The target is a bacterial 2-amino-thiazoline-4-carboxylic acid hydrolase.

Target sequence: MDDELPILEIRRIEANIIKPIYEEMVIELGEEKARQILTTAINKDAVRQGMELAASTNLPNNLETFDSLMVRWSKGDALTKEPVHTSENRLEFNVTRCKYAETYAEMGLSHIGAILSCGRDGSLCEGYNPEVTLTRTQTIMSGATHCDFRFKIDK

Starting nanobody, numbered sequentially along the chain: EVQLVESGGGLVQPGGSLRLSCAASGFTFSDYYMSWVRQAPGKGLEWIGRINFRGGTNYNPSLESLVTISRDNSKNTLYLQMNSLRAEDTATYYCARDNNFLDGSIEGLDYWGQGTTVTVSS

Here is the predicted structure of the unmutated complex.
Amino acid sequence: MDDELPILEIRRIEANIIKPIYEEMVIELGEEKARQILTTAINKDAVRQGMELAASTNLPNNLETFDSLMVRWSKGDALTKEPVHTSENRLEFNVTRCKYAETYAEMGLSHIGAILSCGRDGSLCEGYNPEVTLTRTQTIMSGATHCDFRFKIDK
Amino acid sequence: EVQLVESGGGLVQPGGSLRLSCAASGFTFSDYYMSWVRQAPGKGLEWIGRINFRGGTNYNPSLESLVTISRDNSKNTLYLQMNSLRAEDTATYYCARDNNFLDGSIEGLDYWGQGTTVTVSS
């Protein structure tokens, strides 16, 4: 049995305390500055988390290993994924349902949901392996029908 | 205060090359993705590409063969190398600080330089 919390539950716990902190930052600094501080902090944390993912395994830090480690983000049916293309240097899928977006809406946090989750994804893979890049042109969080995840290794 | 200052624009012949620079100050440059955007006379904004913290790049597919974005974090400088320039590449080129939301979107660009003008003319 896997005793680790699903990432969705971790994001919910984090968002519960981030919400009052963000609200106070808005009061003191205005929303533009509050968003900037939050974005910077979340991006740095995502890089750190990616580095921890890379260190958590003896397997090569390639896309196949990355895909296997990302299962935790899907636990609890948090993501519905449709494969598009998988090879040694490409990992591509669409997300057609995102419970992270649903959770933030339930918490009254839709306006920062992209910062709390979507914005982490590029930084996460950069922390995992600096040769990996993410291309994504739309998200469910921003109102699209799906998120178009396209991970690649250029070298 | 955040400042982005582009330089290196000017007149260039078709087929020529040009390297633009963007000097950044007022923030920790290495903590941000950066983007280049251009605007041809009388046209809308066209996103060129972005570069992540450690130099990985994503480009507008229509421009990918023509441009290379790089950064030097020790000098707080962003670069845009353009090759095989055409008359249609005449534009004002802007660097911008990128909040890492979406490729191809200018919504996440929170600070912009004043731009540098490139004219490609025979």
């Amino acid at each position: 049995m896997d005793d680790e919390l699903p990432i969705l539950e971790i994001r919910r716990i984090e968002a519960n305390i981030i919400k009052p902190i963000y609200e106070e930052m808005v009061i003191e600094l205005g929303e533009e500055k509050a968003r900037q501080i939050l974005t910077t902090a979340i991006n740095k944390d995502a890089v750190r988390q990616g580095m921890e993912l890379a260190a958590s395994t003896n397997l090569p830090n390639n896309l196949e290993t990355f895909d296997s480690l990302m299962v935790r983000w899907s636990k609890g049916d948090a993501l519905t994924k449709e494969p598009v293309h998988t090879s040694e240097n490409r990992l591509e899928f669409n997300v057609t349902r995102c419970k992270y977006a649903e959770t933030y809406a339930e918490m009254g946090l839709s306006h920062i949901g992209a910062i709390l989750s979507c914005g982490r994804d590029g930084s996460l893979c950069e922390g995992y392996n600096p040769e990996v890049t993410l291309t994504r042109t739309q998200t469910i969080m921003s109102g699209a029908t799906h998120c178009d995840f396209r991970f690649k290794i250029d070298k | 205060e955040v400042q982005l200052v582009e330089s290196g624009g000017g007149l260039v012949q078709p087929g020529g090359s040009l390297r633009l620079s963007c000097a950044a100050s007022g923030f920790t440059f290495s903590d941000y993705y950066m983007s280049w955007v251009r605007q041809a006379p009388g046209k809308g904004l066209e996103w060129i590409g972005r570069i992540n913290f450690r130099g990985g790049t994503n480009y507008n597919p229509s421009l990918e063969s023509l441009v290379t974005i790089s950064r030097d974090n020790s000098k707080n400088t962003l670069y845009l190398q353009m090759n095989s320039l055409r008359a249609e590449d005449t534009a004002t080129y802007y660097c911008a600080r990128d909040n890492n939301f979406l490729d191809g979107s200018i919504e996440g660009l929170d600070y912009w330089g004043q731009g540098t003008t490139v004219t490609v003319s025979s």

None of these binders has been made or tested, and all structures and outcomes are computed predictions.

The first candidate carries p.Leu102Lys in CDR3. After this mutation, the binder is predicted to bind more loosely than the starting design, which remains the current lead. Binder Leu102 rests against Thr137 and Gln138 in a target loop, but the lysine form cannot be placed reliably on the target. A charged tip may be a poor substitute for leucine's compact, nonpolar surface.

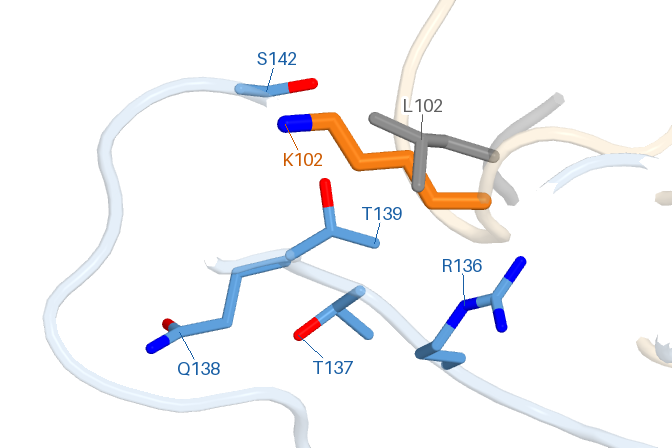
Close-up of p.Leu102Lys, with the old side chain in gray, the new one in orange, and target residues including Thr137 and Gln138 in blue. The close-ups each come from a single predicted structure, whose polar contacts are dashed; the discussion ignores those that don't recur across predictions.

Against the target, the p.Asn52Arg form, altered in CDR2, is predicted to perform better than the current lead and takes its place. Binder Asn52 lies against target Glu126 alone, whereas the longer arginine also reaches Gly122 in the same helix. Elsewhere, binder Glu64 gains a salt bridge to target Lys152, while binder Arg54 loses its salt bridge to Glu126. Greater reach and a positive charge near an acidic residue plausibly contribute to the gain.

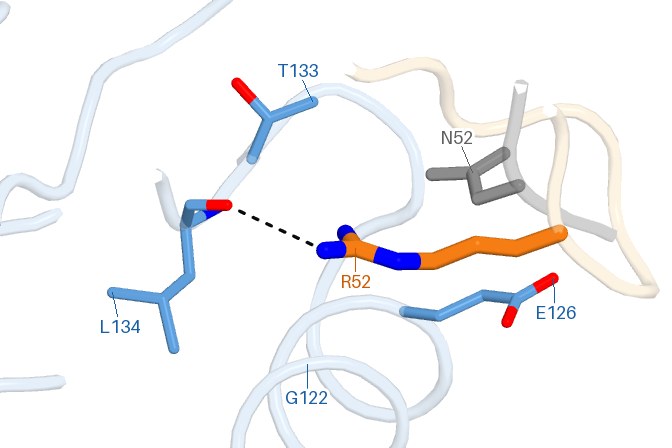
The p.Asn52Arg site beside target Gly122 and Glu126.

The modelled interaction made by the p.Gly55Tyr + p.Asn58Thr + p.Asp103Val variant loses a great deal of strength against the current lead, so the set is dropped. In the lead's CDR2, Gly55 only grazes target Glu126, and Asn58 hydrogen-bonds to the backbone of target Leu134. In CDR3, Asp103 touches target Thr135 and bonds to the backbone of target Arg136. The variant has no dependable bound structure. Added bulk or lost polar groups could be responsible, but the three effects cannot be separated.

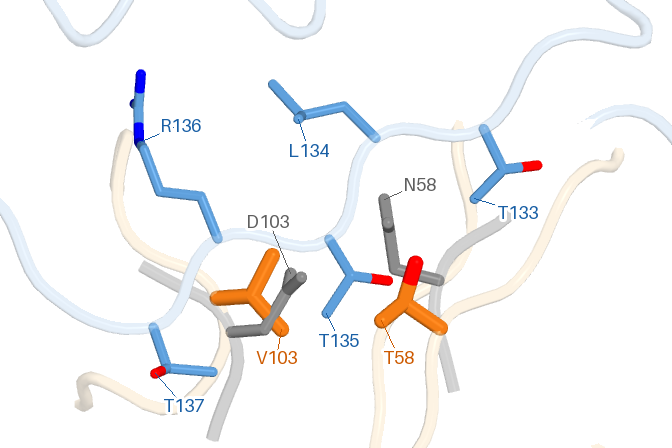
The p.Asp103Val and p.Asn58Thr mutations with target Thr133 through Thr137.

For p.Leu102Ser, the computed verdict is detrimental, and the current lead stands. Serine gives up leucine's packing against target Gln138 and instead hydrogen-bonds to the backbone of target Arg136, Thr137 and Gln138. New hydrogen bonds need not bring a net gain, because polar groups must shed water to form them. Nonpolar packing appears to be worth more on this loop.

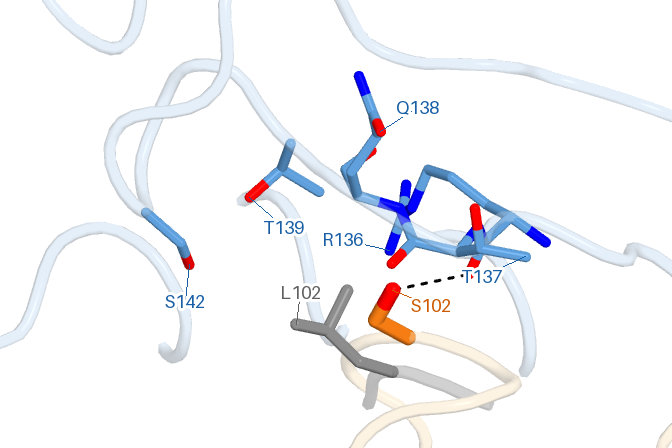
The p.Leu102Ser site with target Arg136, Thr137 and Gln138.

The set p.Tyr33Ile + p.Phe53Leu + p.Arg54Leu is predicted to outperform the current lead by a wide margin and is carried forward. In CDR1, Ile33 loses the tyrosine's hydrogen bond to target Ser123. In CDR2, Leu53 keeps the phenylalanine's contacts with target Asn43 and Lys44 but leaves Val47. Binder Leu54 gives up arginine's side-chain hydrogen bonds and settles against target Val47 and Met51, and the backbones of binder Gly55 and Gly56 now bond to target Glu126. Covering a hydrophobic helical patch with leucine is an attractive explanation, although no single mutation can be credited.

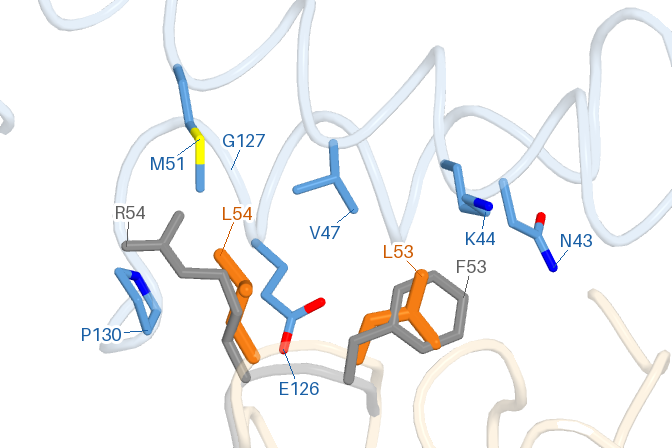
The p.Arg54Leu and p.Phe53Leu mutations among target Asn43, Lys44, Val47, Met51 and Glu126.

Predicted binding after p.Asp31Thr + p.Arg52His + p.Leu102Gln moves downward relative to the current lead, which is retained. In CDR1, Thr31 trades a salt bridge with target Lys44 for hydrogen bonds to target Thr40 and Asn43. Binder His52 no longer reaches target Gly122, while binder Gln102 keeps its loop packing and adds a bond to target Ser142. The whole binder shifts, taking its Leu54 off target Val47 and Met51. That lost packing may outweigh the new polar contacts.

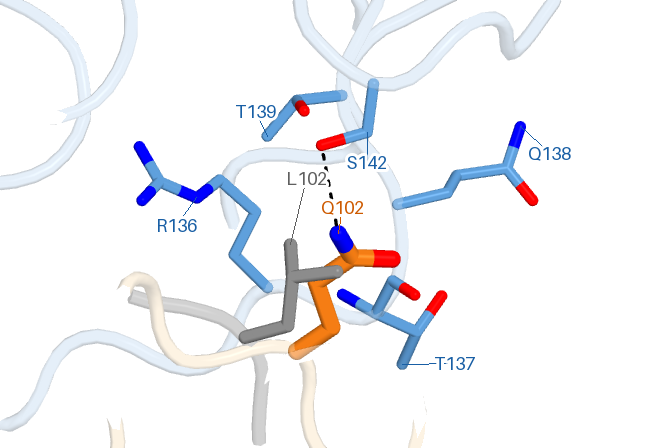
The p.Leu102Gln site with target Thr137, Gln138 and Ser142.

After p.Asp31Leu alone, the binder is expected to bind far more loosely, and the current lead is unchanged. Leucine still touches target Lys44 but loses aspartate's salt bridge to it and the contact with target Thr40. Binder Asp103 also loses a hydrogen bond to target Thr135. A bulky, nonpolar group probably sits poorly beside the charged lysine, restricting its access to water without offering a polar partner.

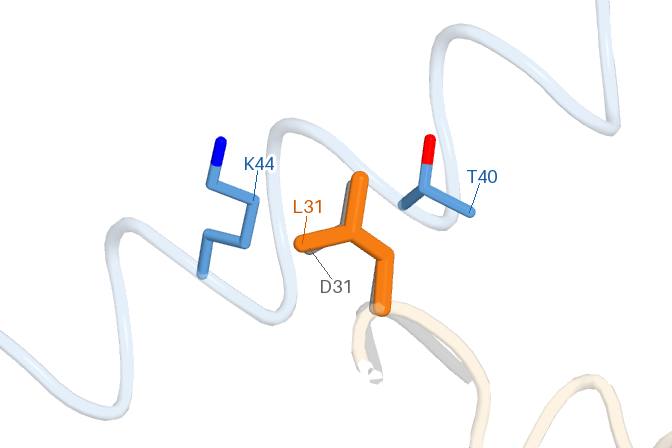
The p.Asp31Leu site facing target Thr40 and Lys44.

The p.Asp31Tyr + p.Arg52Lys + p.Leu102Arg form is predicted to perform far worse than the current lead and is set aside. It replaces the binder's partners for three target sites: Thr40 and Lys44, Gly122 and Glu126, and Thr137 and Gln138. No trustworthy arrangement of the complex emerges, so the new contacts are unknown. The result agrees with the earlier cost of a positive charge at binder position 102, without isolating it.

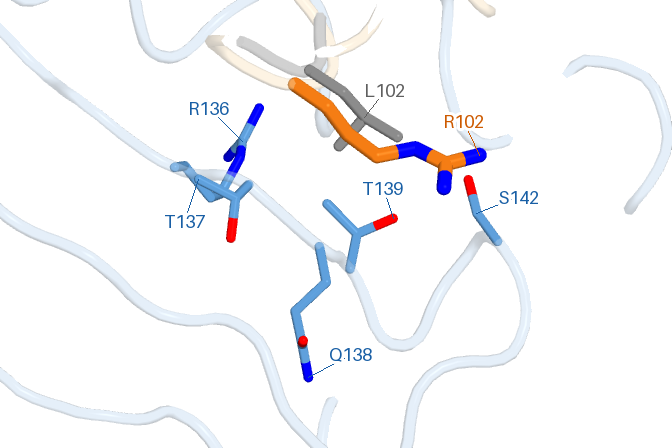
The p.Leu102Arg site beside target Arg136 through Thr139.

The computed interaction of the p.Arg52Thr variant is much weaker than that of the current lead, so arginine stays. Binder Arg52 spans target Gly122 and Glu126, whereas the threonine form has no well-defined placement. A short, branched, neutral side chain presumably cannot supply the same reach or charge. Because this mutation comes alone, it shows that the position itself matters.

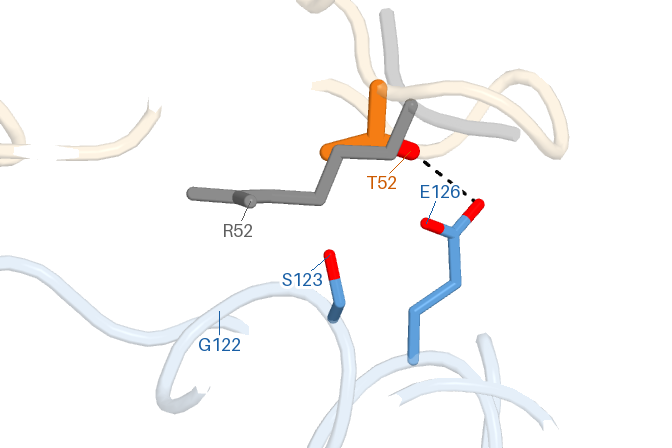
The p.Arg52Thr site with target Gly122, Ser123 and Glu126.

For p.Tyr32Phe in CDR1, the predicted effect is inconsequential, and the current lead keeps tyrosine. Either ring merely brushes target Thr40. The mutation removes only a hydroxyl group, which appears to contribute little in this arrangement.

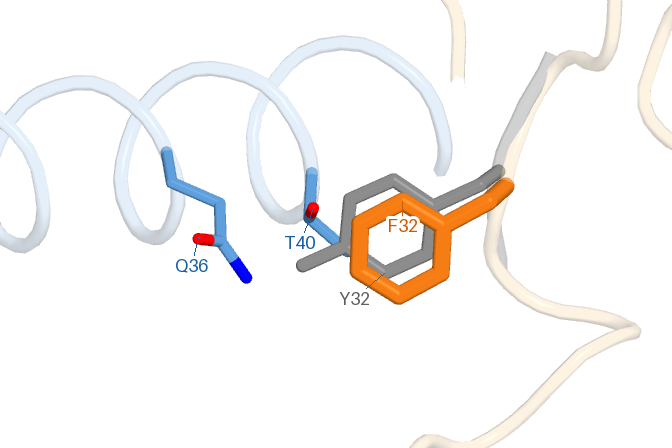
The p.Tyr32Phe site near target Gln36 and Thr40.

The candidate with p.Gly56Ser in CDR2 outperforms the current lead in the prediction and succeeds it. Serine preserves glycine's backbone hydrogen bond to target Glu126, adds packing against that residue, and bonds to the backbone of target Pro130. Binder Asp31 loses contact with target Thr40, as does binder Leu53 with target Asn43. A small polar side chain seems to fill the available space well enough to offset those losses.

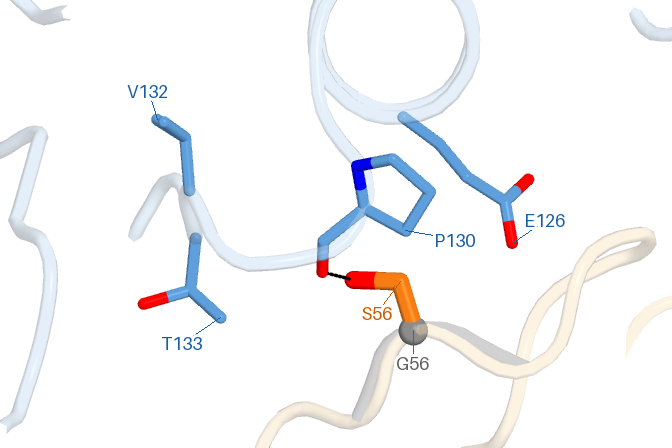
The p.Gly56Ser site with target Glu126 and Pro130.

With p.Ile33Ser + p.Thr57Glu + p.Phe101Tyr, modelled binding falls relative to the current lead, and none of the three is kept. Binder Ser33 has no consistent target contact, and binder Glu57, like the threonine before it, only skims target Thr133. In CDR3, Phe101 nestles against target Ala114, Cys118, Gly119 and Thr139. Tyrosine keeps Ala114 and Gly119 and gains Ile115, but loses the other two. Binder Ser56 and Arg97 also lose hydrogen bonds, so the cost cannot be assigned to the altered ring alone.

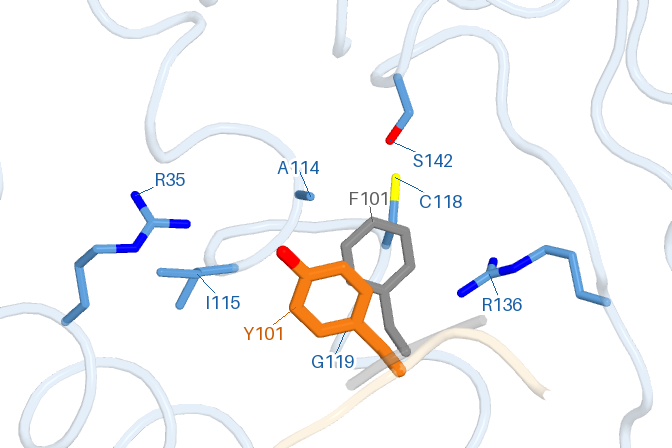
The p.Phe101Tyr site among target Ala114, Ile115, Cys118 and Gly119.

After p.Asp31Gly + p.Asp103Thr, the binder is predicted to bind more tightly and becomes the current lead. Binder Gly31 forfeits the salt bridge to target Lys44, but its backbone bonds to target Asn43. Binder Thr103 keeps the bonds to the backbone of target Arg136 and exchanges packing on target Thr135 for a bond to the backbone of target Leu134.

The binder also repositions, bringing its Gly26, Thr28 and Tyr32 against target Gln36, Thr40 and Thr39, respectively, while some CDR2 contacts lapse, including that of Arg52 with target Gly122. Glycine may let CDR1 lie closer along the helix, although either mutation could drive the gain. The salt bridge is evidently dispensable in this setting.

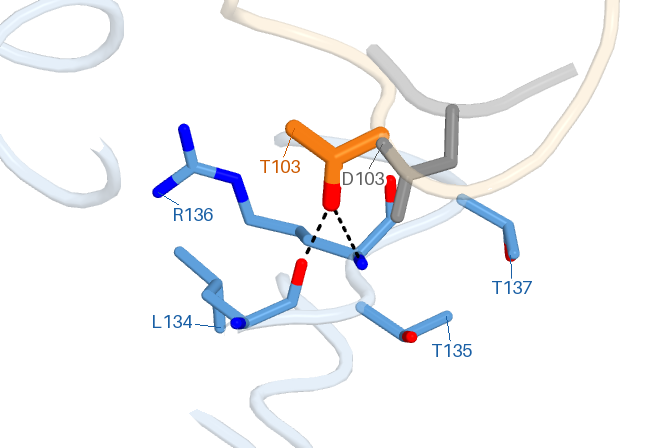
The p.Asp103Thr site alongside target Leu134, Thr135 and Arg136.

On this new background, the p.Tyr32Phe form is predicted to perform on a par with the current lead and is not adopted. Binder Tyr32 now leans on target Gln36 and Thr39, and phenylalanine does the same. The shared aromatic ring apparently supplies the contact without help from the hydroxyl.

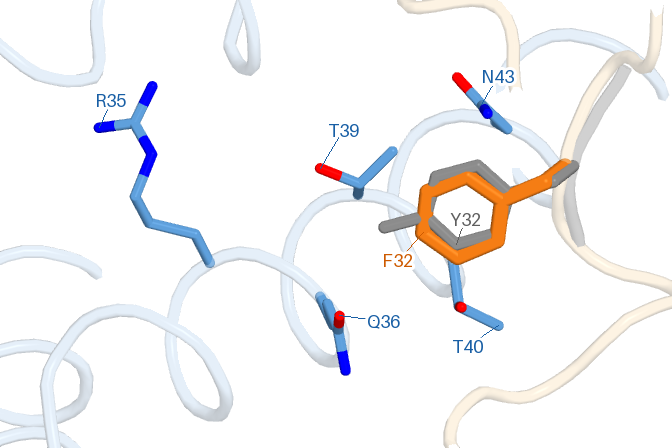
The p.Tyr32Phe site with target Gln36, Thr39 and Thr40.

The modelled interaction of the p.Ile33Tyr variant keeps about the strength of the current lead, so isoleucine stays. The restored tyrosine hydrogen-bonds to the side chain and backbone of target Ser123. However, binder Asn100 loses its own bond to that serine, and binder Phe101 loses contact with target Cys118. The gains and losses seem to cancel.

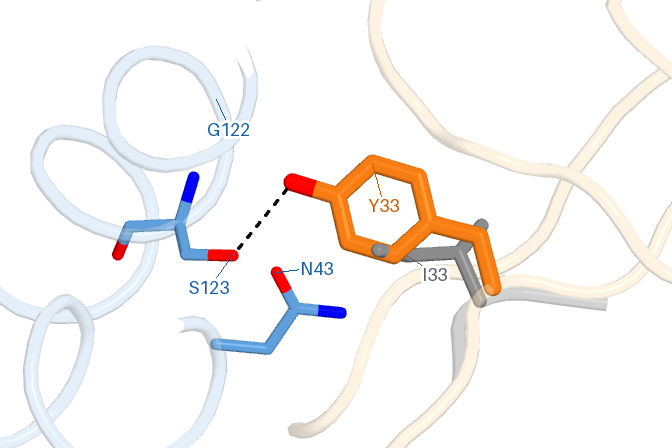
The p.Ile33Tyr site near target Asn43, Gly122 and Ser123.

For p.Leu53Val + p.Ser56Asp, the computed verdict is strongly detrimental, and the current lead holds. Binder Leu53 lies across target Asn43, Lys44 and Val47, while binder Ser56 hydrogen-bonds to target Glu126 and touches Pro130. The variant cannot be positioned with any certainty. Valine may be too short to preserve the packing, and aspartate may repel the glutamate, but neither effect is tested alone.

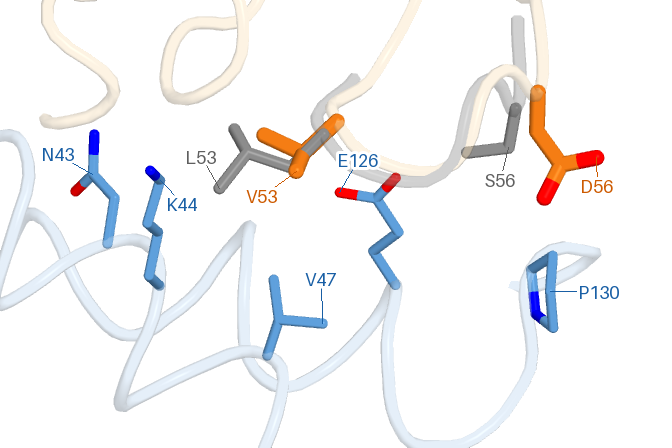
The p.Leu53Val and p.Ser56Asp mutations with target Asn43, Lys44, Val47, Glu126 and Pro130.

The best design overall carries p.Asp31Gly + p.Tyr33Ile + p.Asn52Arg + p.Phe53Leu + p.Arg54Leu + p.Gly56Ser + p.Asp103Thr. It is predicted to bind far better than the starting nanobody, through a confidently modelled interface.

Final sequence: EVQLVESGGGLVQPGGSLRLSCAASGFTFSGYIMSWVRQAPGKGLEWIGRIRLLGSTNYNPSLESLVTISRDNSKNTLYLQMNSLRAEDTATYYCARDNNFLTGSIEGLDYWGQGTTVTVSS

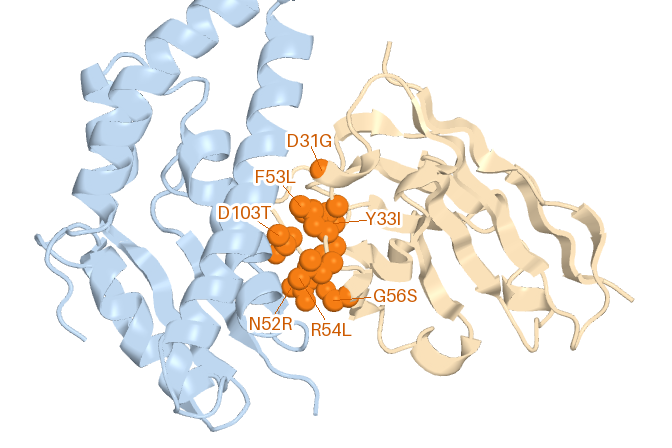
The whole final complex, with the target in pale blue, the binder in pale orange, and side chains that differ from the start as orange spheres.

Against this target, the predictions favor a CDR2 that surrounds target Glu126 and covers the neighboring helical surface. That means a long arginine at binder position 52, a small polar serine at 56, and leucines at 53 and 54 to cover target Asn43, Lys44, Val47 and Met51 while their backbones bond to Glu126. In CDR3, they favor Phe101 against the target helix from Ala114 to Gly119, nonpolar Leu102 against target Gln138, and a small hydrogen-bonding residue such as Thr103 along the backbone of target Leu134 and Arg136. Binder Arg97 and Asn100 add bonds to target Gln36 and Ser123, respectively. In CDR1, Gly31 is favored in combination with Thr103, while position 32 accepts tyrosine or phenylalanine and position 33 accepts isoleucine or tyrosine.

The predictions disfavor leucine at binder position 31, a short side chain at 52, and lysine or serine at 102. The evidence against Val53, Tyr55, Asp56, Tyr101 and Val103 in the binder is less direct, since each appears only alongside other mutations. Extra hydrogen bonds are not reliably rewarded when they come at the expense of nonpolar packing.